# Side-chain replacements in a minibinder against a BrnT family toxin

The target is a bacterial BrnT family toxin.

Target sequence: MNFEWDEAKNRANIKKHGVSCNEAATIFADKNILSLPDEEHSEAEERWVSVGISKTLKVLFVAHLSLTPQNGGTIRIFSARKAEPDEERDYAASAVTPENRTA

Starting binder: QSLSEVELTPEEMEALMQQALRIIRYFAFKGQLIVERYLSGEISDEEFKREMQKLFRKMVRHLERLVRYYRREKAQQ

Every structure and outcome here comes from a model's prediction, not from an experiment.

## Glu12Gln, Arg22Gln and Lys58Gln

What if three charged binder residues become neutral?

Result: The candidate ranks worse than the starting design, which remains the baseline, or best design so far. Originally, helix 1's Glu12 touches target Gln70 and Arg22 hydrogen-bonds to target Lys31's backbone, while helix 2's Lys58 meets target Glu39. The new complex cannot be modelled reliably.

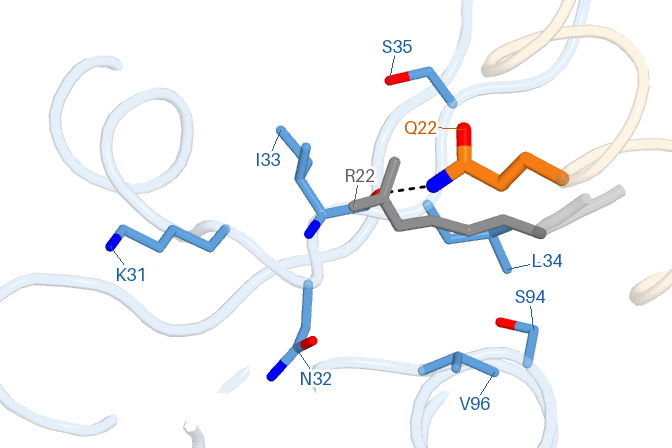
Binder Arg22Gln, with the old side chain gray, the new one orange, and target residues including Lys31 and Asn32 blue. Only one of the repeated predictions is pictured each time, with dashes for its possible hydrogen bonds; the text follows the consensus of the predictions, so the two can differ.

## Ala15Ile and Lys58Glu

How does added bulk on helix 1 combine with reversed charge on helix 2?

Result: It ranks lower. Binder position 15 makes no lasting contact either way. Glu58 puts a negative charge beside target Glu39, so repulsion is a likely cause.

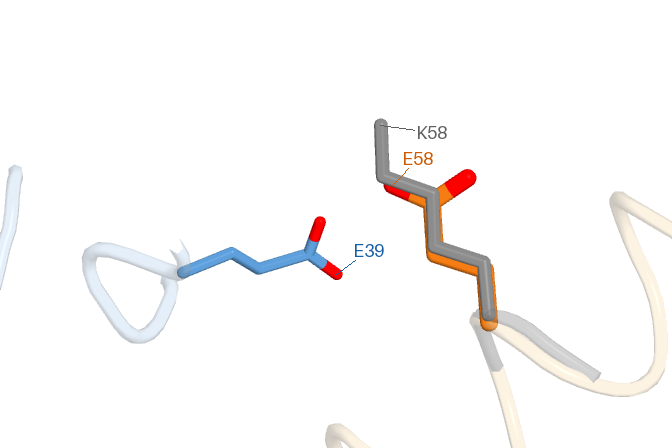
Lys58Glu beside target Glu39.

## Glu11Asp, Glu12Gln and Arg22Gln

What happens when helix 1 shortens one acid and loses two charges?

Result: The change is computed to be unfavorable. Binder position 11 stays off the interface, and Gln12 only grazes target Gln70. Gln22 bonds to the target backbone at Ile33 instead of Lys31, while binder Arg25 loses target Val96.

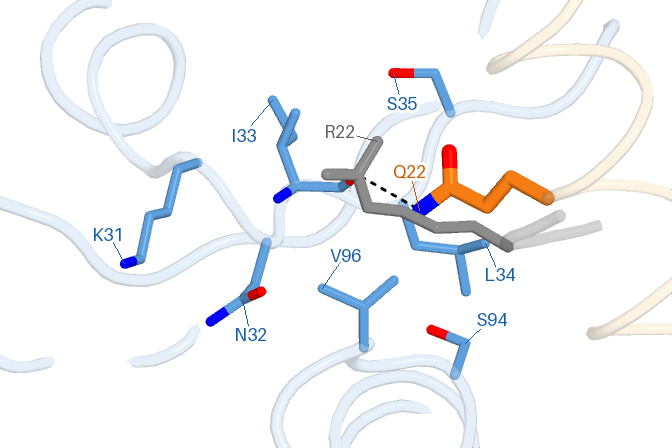
Arg22Gln with target Lys31, Ile33 and Leu34.

## Gln18Leu and Tyr26His

How does helix 1 fare with leucine and a smaller ring?

Result: This candidate ranks worse and has no dependable placement. Binder Gln18 has no regular partner, whereas Tyr26 rests against target Leu34, Leu36 and Asp90. The more polar histidine may cover those leucines poorly.

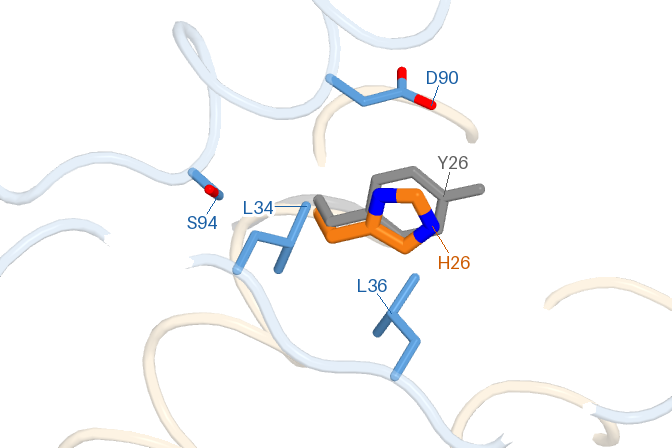
Tyr26His with target Leu34, Leu36 and Asp90.

## Ala15Leu and Ile23Met

What do two longer hydrophobic side chains do on helix 1?

Result: The pair ranks far better and becomes the baseline. Binder Ile23 only brushes target Ser35 and Leu36, but flexible Met23 settles against Leu36, and Phe29 gains target Asp90. Leu15 has no stable contact, so methionine's reach is a plausible explanation, though it is not tested alone.

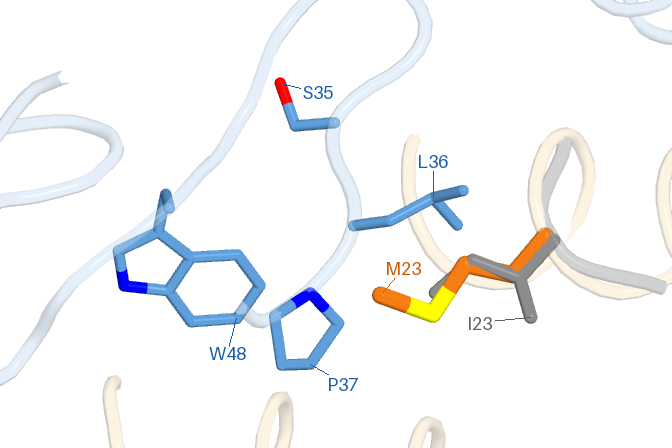
Ile23Met with target Ser35 and Leu36.

## His62Leu and Tyr69Phe

What if helix 2 gives up two polar groups?

Result: The design ranks far worse. In the baseline, binder His62 lies against target Leu36 and Pro37, and Tyr69 hydrogen-bonds to the target backbone at Leu67 and Thr68. Neither new side chain can hydrogen-bond, but the modelled complex is too uncertain to show a cause.

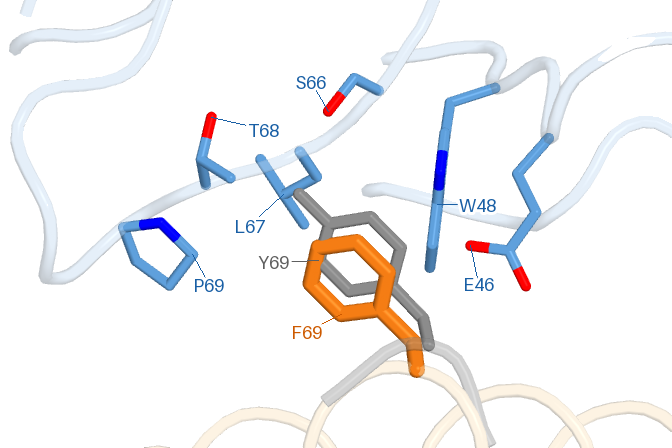
Tyr69Phe with target Trp48, Leu67 and Thr68.

## Leu15Ile and Tyr70Met

Does reshaping one bulky side chain on each helix matter?

Result: The candidate ranks lower. Binder Leu15 lacks a steady partner and Tyr70 skims target Leu67 and Thr68, whereas both replacements reach target Pro69. These added contacts do not explain the drop.

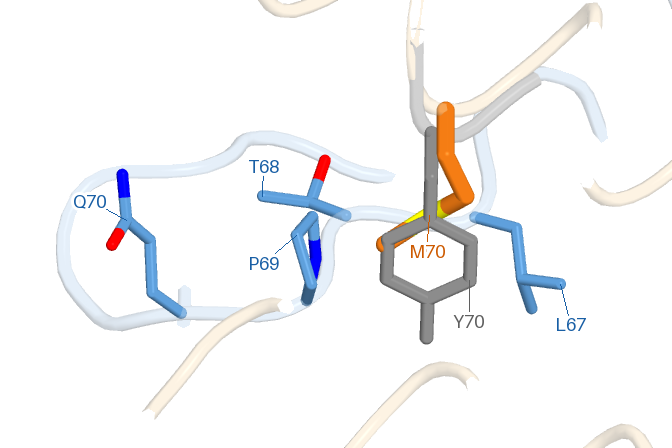
Tyr70Met with target Leu67, Thr68 and Pro69.

## Arg65Ala and Tyr69Ser

What follows from trimming two large helix 2 residues?

Result: The ranking is about level, and the baseline stays. Binder Ala65 keeps target Pro37 and trades Glu43 for Trp48. Ser69 gives up tyrosine's packing but has a backbone hydrogen bond with target Thr68, suggesting that the ring is dispensable here.

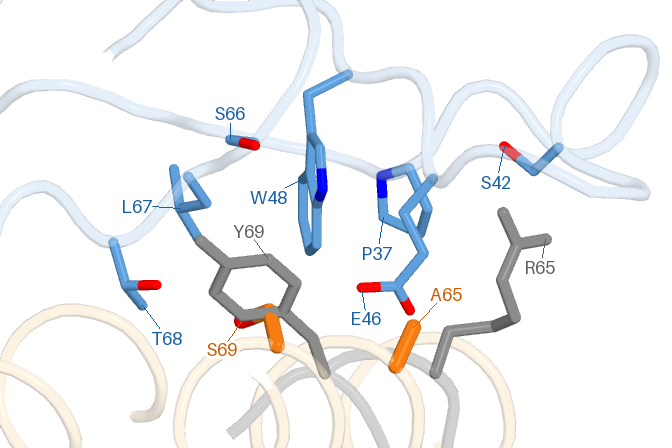
Arg65Ala and Tyr69Ser with target Pro37, Trp48 and Thr68.

## Met23Ile, Phe29Tyr and Val60Ile

What if isoleucine returns to helix 1 alongside two conservative replacements?

Result: Together they rank worse. Binder Ile23 again scarcely reaches target Leu36. Tyr29 keeps target Ala93 but loses Arg89 and Asp90, and position 60, on helix 2, stays out of contact. Either loss of packing could matter.

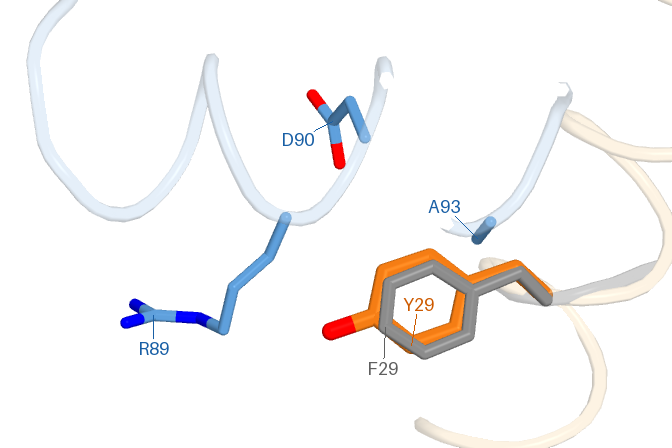
Phe29Tyr with target Arg89, Asp90 and Ala93.

## Leu15Tyr and Glu73Asp

How do a ring on helix 1 and a shorter acid on helix 2 fare?

Result: They are computed to be unfavorable. Binder Tyr15 newly reaches target Thr68 and Gln70, while position 73 shifts its glancing contact from target Gln70 to Asn71. Binder Gln19 loses target Leu67, perhaps offsetting the gain.

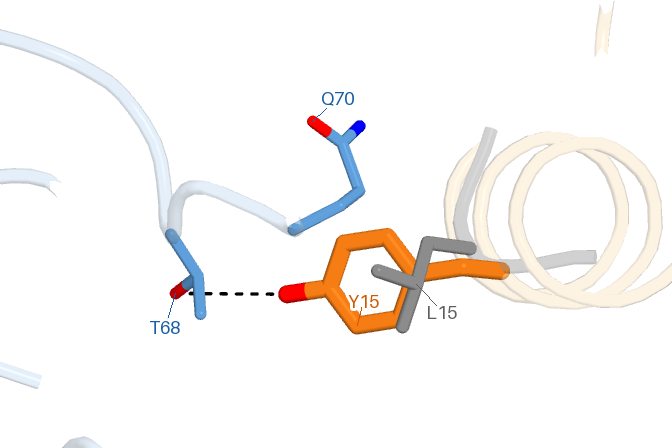
Leu15Tyr with target Thr68 and Gln70.

## Glu12Arg, Lys58Val and Tyr69Phe

What about reversing one charge, removing another and deleting a hydroxyl?

Result: This combination ranks far lower. Binder Arg12 leaves target Gln70, and Val58 hardly meets target Glu39. Phe69 touches target Leu67 and Thr68 without tyrosine's hydrogen bonds. Binder Gln19 and Arg22 also lose contacts, so the damage may span both helices.

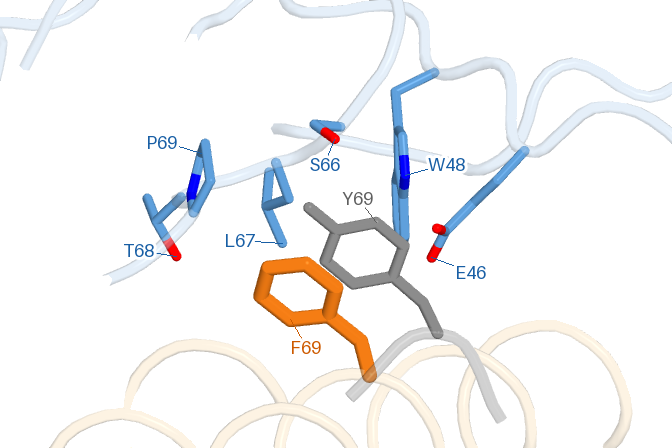
Tyr69Phe with target Ser66, Leu67 and Thr68.

## Phe29Tyr and Gln32Glu

What if helix 1 gains a hydroxyl and an acid?

Result: The candidate ranks better, and both replacements carry forward. This time binder Tyr29 preserves phenylalanine's contacts with target Arg89, Asp90 and Ala93. Position 32 remains without a steady partner, while binder Tyr70 gains a hydrogen bond to target Thr68. The contacts single out neither replacement.

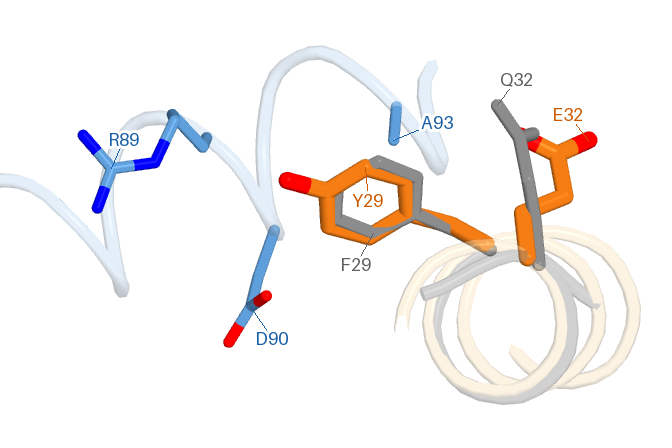
Phe29Tyr and Gln32Glu with target Arg89, Asp90 and Ala93.

## Arg25Asn and Leu66Ala

How does shortening one side chain on each helix play out?

Result: It ranks far worse. Binder Asn25 stays against target Ser94 and adds backbone hydrogen bonds there and at Ala95, but Ala66 loses a faint contact with target Leu67. Binder Tyr29 also loses target Asp90, and Tyr70 its new bond. These losses may outweigh the extra hydrogen bonds.

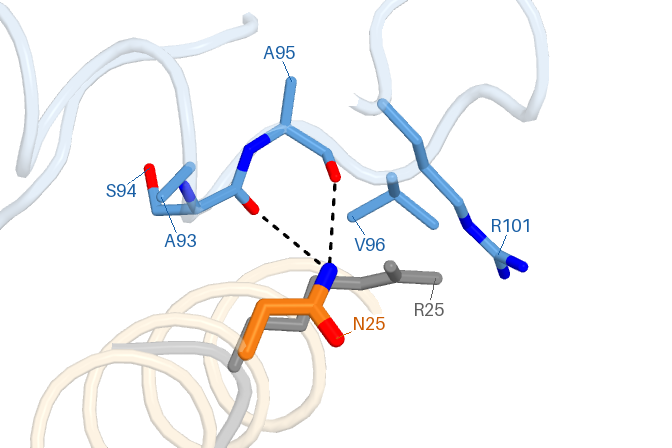
Arg25Asn with target Ser94 and Ala95.

## Gln18Gly, His62Tyr and Tyr69Ala

What if helix 2 gains one tyrosine and loses another while helix 1 takes a glycine?

Result: The trio ranks higher and becomes the baseline. Binder Tyr62 retains target Leu36 and Pro37 and adds a hydrogen bond to Glu39. Ala69 keeps only target Trp48, but may make room for its neighbors: Tyr70 trades its bond to target Thr68 for packing against Leu67, and Glu73 bonds to that leucine's backbone. Binder position 18 stays off the interface.

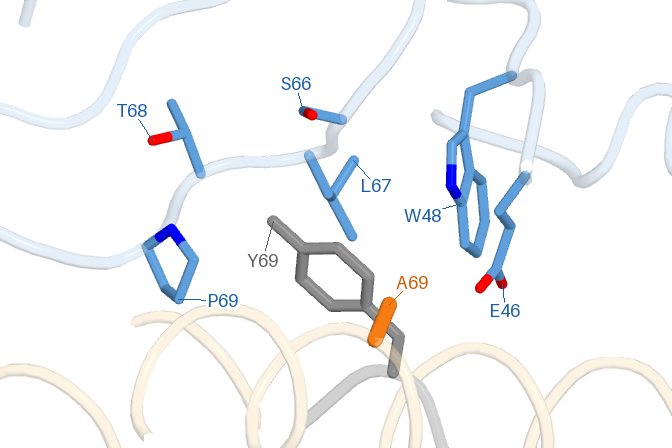
Tyr69Ala with target Trp48, Leu67 and Thr68.

## Lys58Asn and Arg72Trp

What happens when helix 2 sheds two positive charges?

Result: The design ranks lower. Two salt bridges disappear, from binder Lys58 to target Glu39 and from binder Arg72 to target Glu46. The neutral replacements make little or no contact, so lost charge pairing probably explains it.

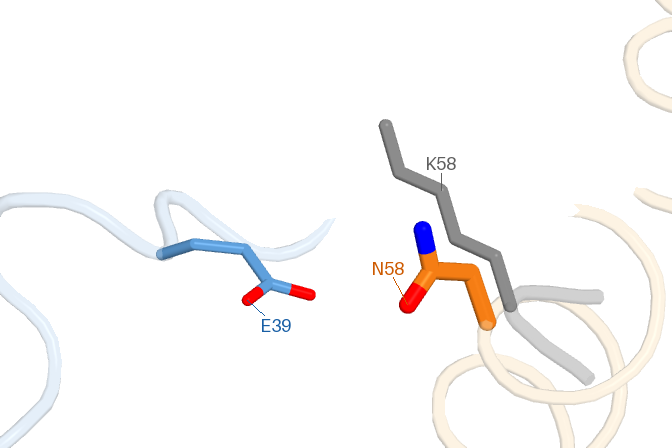
Lys58Asn beside target Glu39.

## Gln19Ser, Tyr29His and Arg65Ser

How do three smaller polar side chains fare across the two helices?

Result: They are computed to be strongly unfavorable. In the baseline, the original residues touch target Leu67, Ala93 and Pro37, respectively. Shrinking all three may remove too much packing, but no trustworthy arrangement emerges to confirm it.

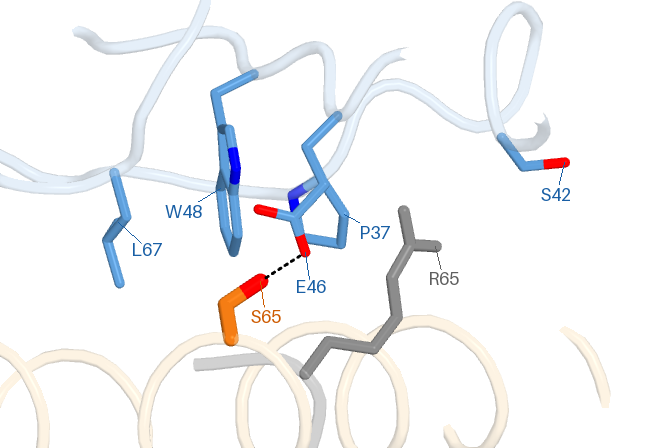
Arg65Ser with target Pro37 and Trp48.

## Arg25Gln and Tyr29Thr

What if two residues a turn apart on helix 1 get shorter?

Result: The candidate ranks worse. Binder Gln25 still bonds to the target backbone at Val96, but loses the bond at Ser94 and the packing against Val96 and Pro98. Thr29 retains target Ala93, while Tyr70 loses target Leu67. Arginine's reach may be what is missed.

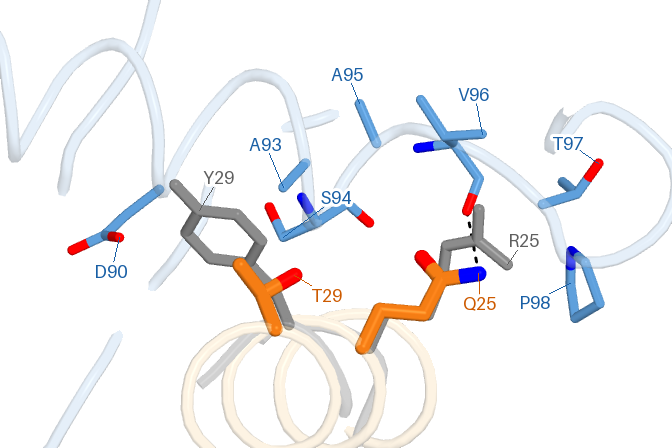
Arg25Gln and Tyr29Thr with target Ala93, Ser94 and Val96.

## Arg22Tyr and Glu73Asn

What comes of neutralizing one residue on each helix?

Result: This pair ranks far lower. Binder Tyr22 hydrogen-bonds to target Asn32, giving up arginine's backbone bonds at Lys31 and Ile33. Asn73 touches target Pro69, giving up glutamate's backbone bonds at Leu67 and Thr68. Losing anchors on two target loops is a likely cause.

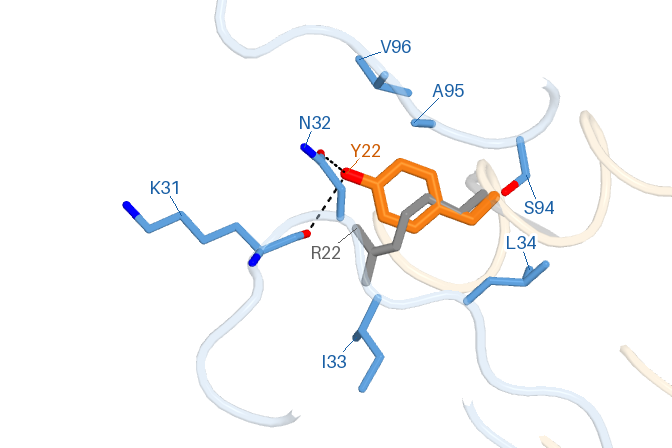
Arg22Tyr with target Lys31, Asn32 and Ile33.

## What this target wants from a binder

The best design carries Ala15Leu, Gln18Gly, Ile23Met, Phe29Tyr, Gln32Glu, His62Tyr and Tyr69Ala. It ranks far better than the start, and its interface is predicted with confidence.

Final binder: QSLSEVELTPEEMELLMGQALRMIRYFAYKGELIVERYLSGEISDEEFKREMQKLFRKMVRYLERLVRAYRREKAQQ

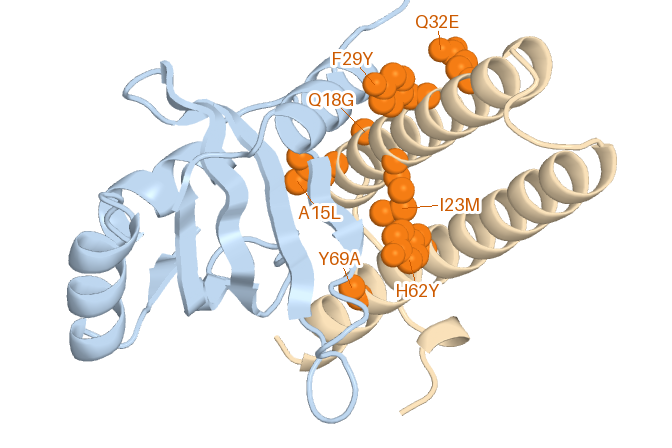
The final complex, with the target pale blue, the binder pale orange and side chains that differ from the start as orange spheres.

Because replacements come in groups, preferences at single positions are inferences. On binder helix 1, the predictions favor hydrophobic cover for target Leu36 from Met23 and Tyr26, and a large ring at position 29 against target Ala93. Long arginines at 22 and 25 hydrogen-bond to the target backbone, Gln19 meets target Leu67, and Lys30 pairs with target Asp90.

On helix 2, they favor positive charges at 58, 61 and 72, facing target Glu39 and Glu46. They also favor a tyrosine at 62 that both packs and hydrogen-bonds, combined with a small alanine at 69 beside target Trp48, while binder Tyr70 and Glu73 engage target Leu67.

The predictions argue against an acid at binder position 58, a return to isoleucine at 23, and combinations that remove Arg22 or Arg25 or put phenylalanine at 69. New contacts alone are a poor guide, since several candidates gain them and still rank lower.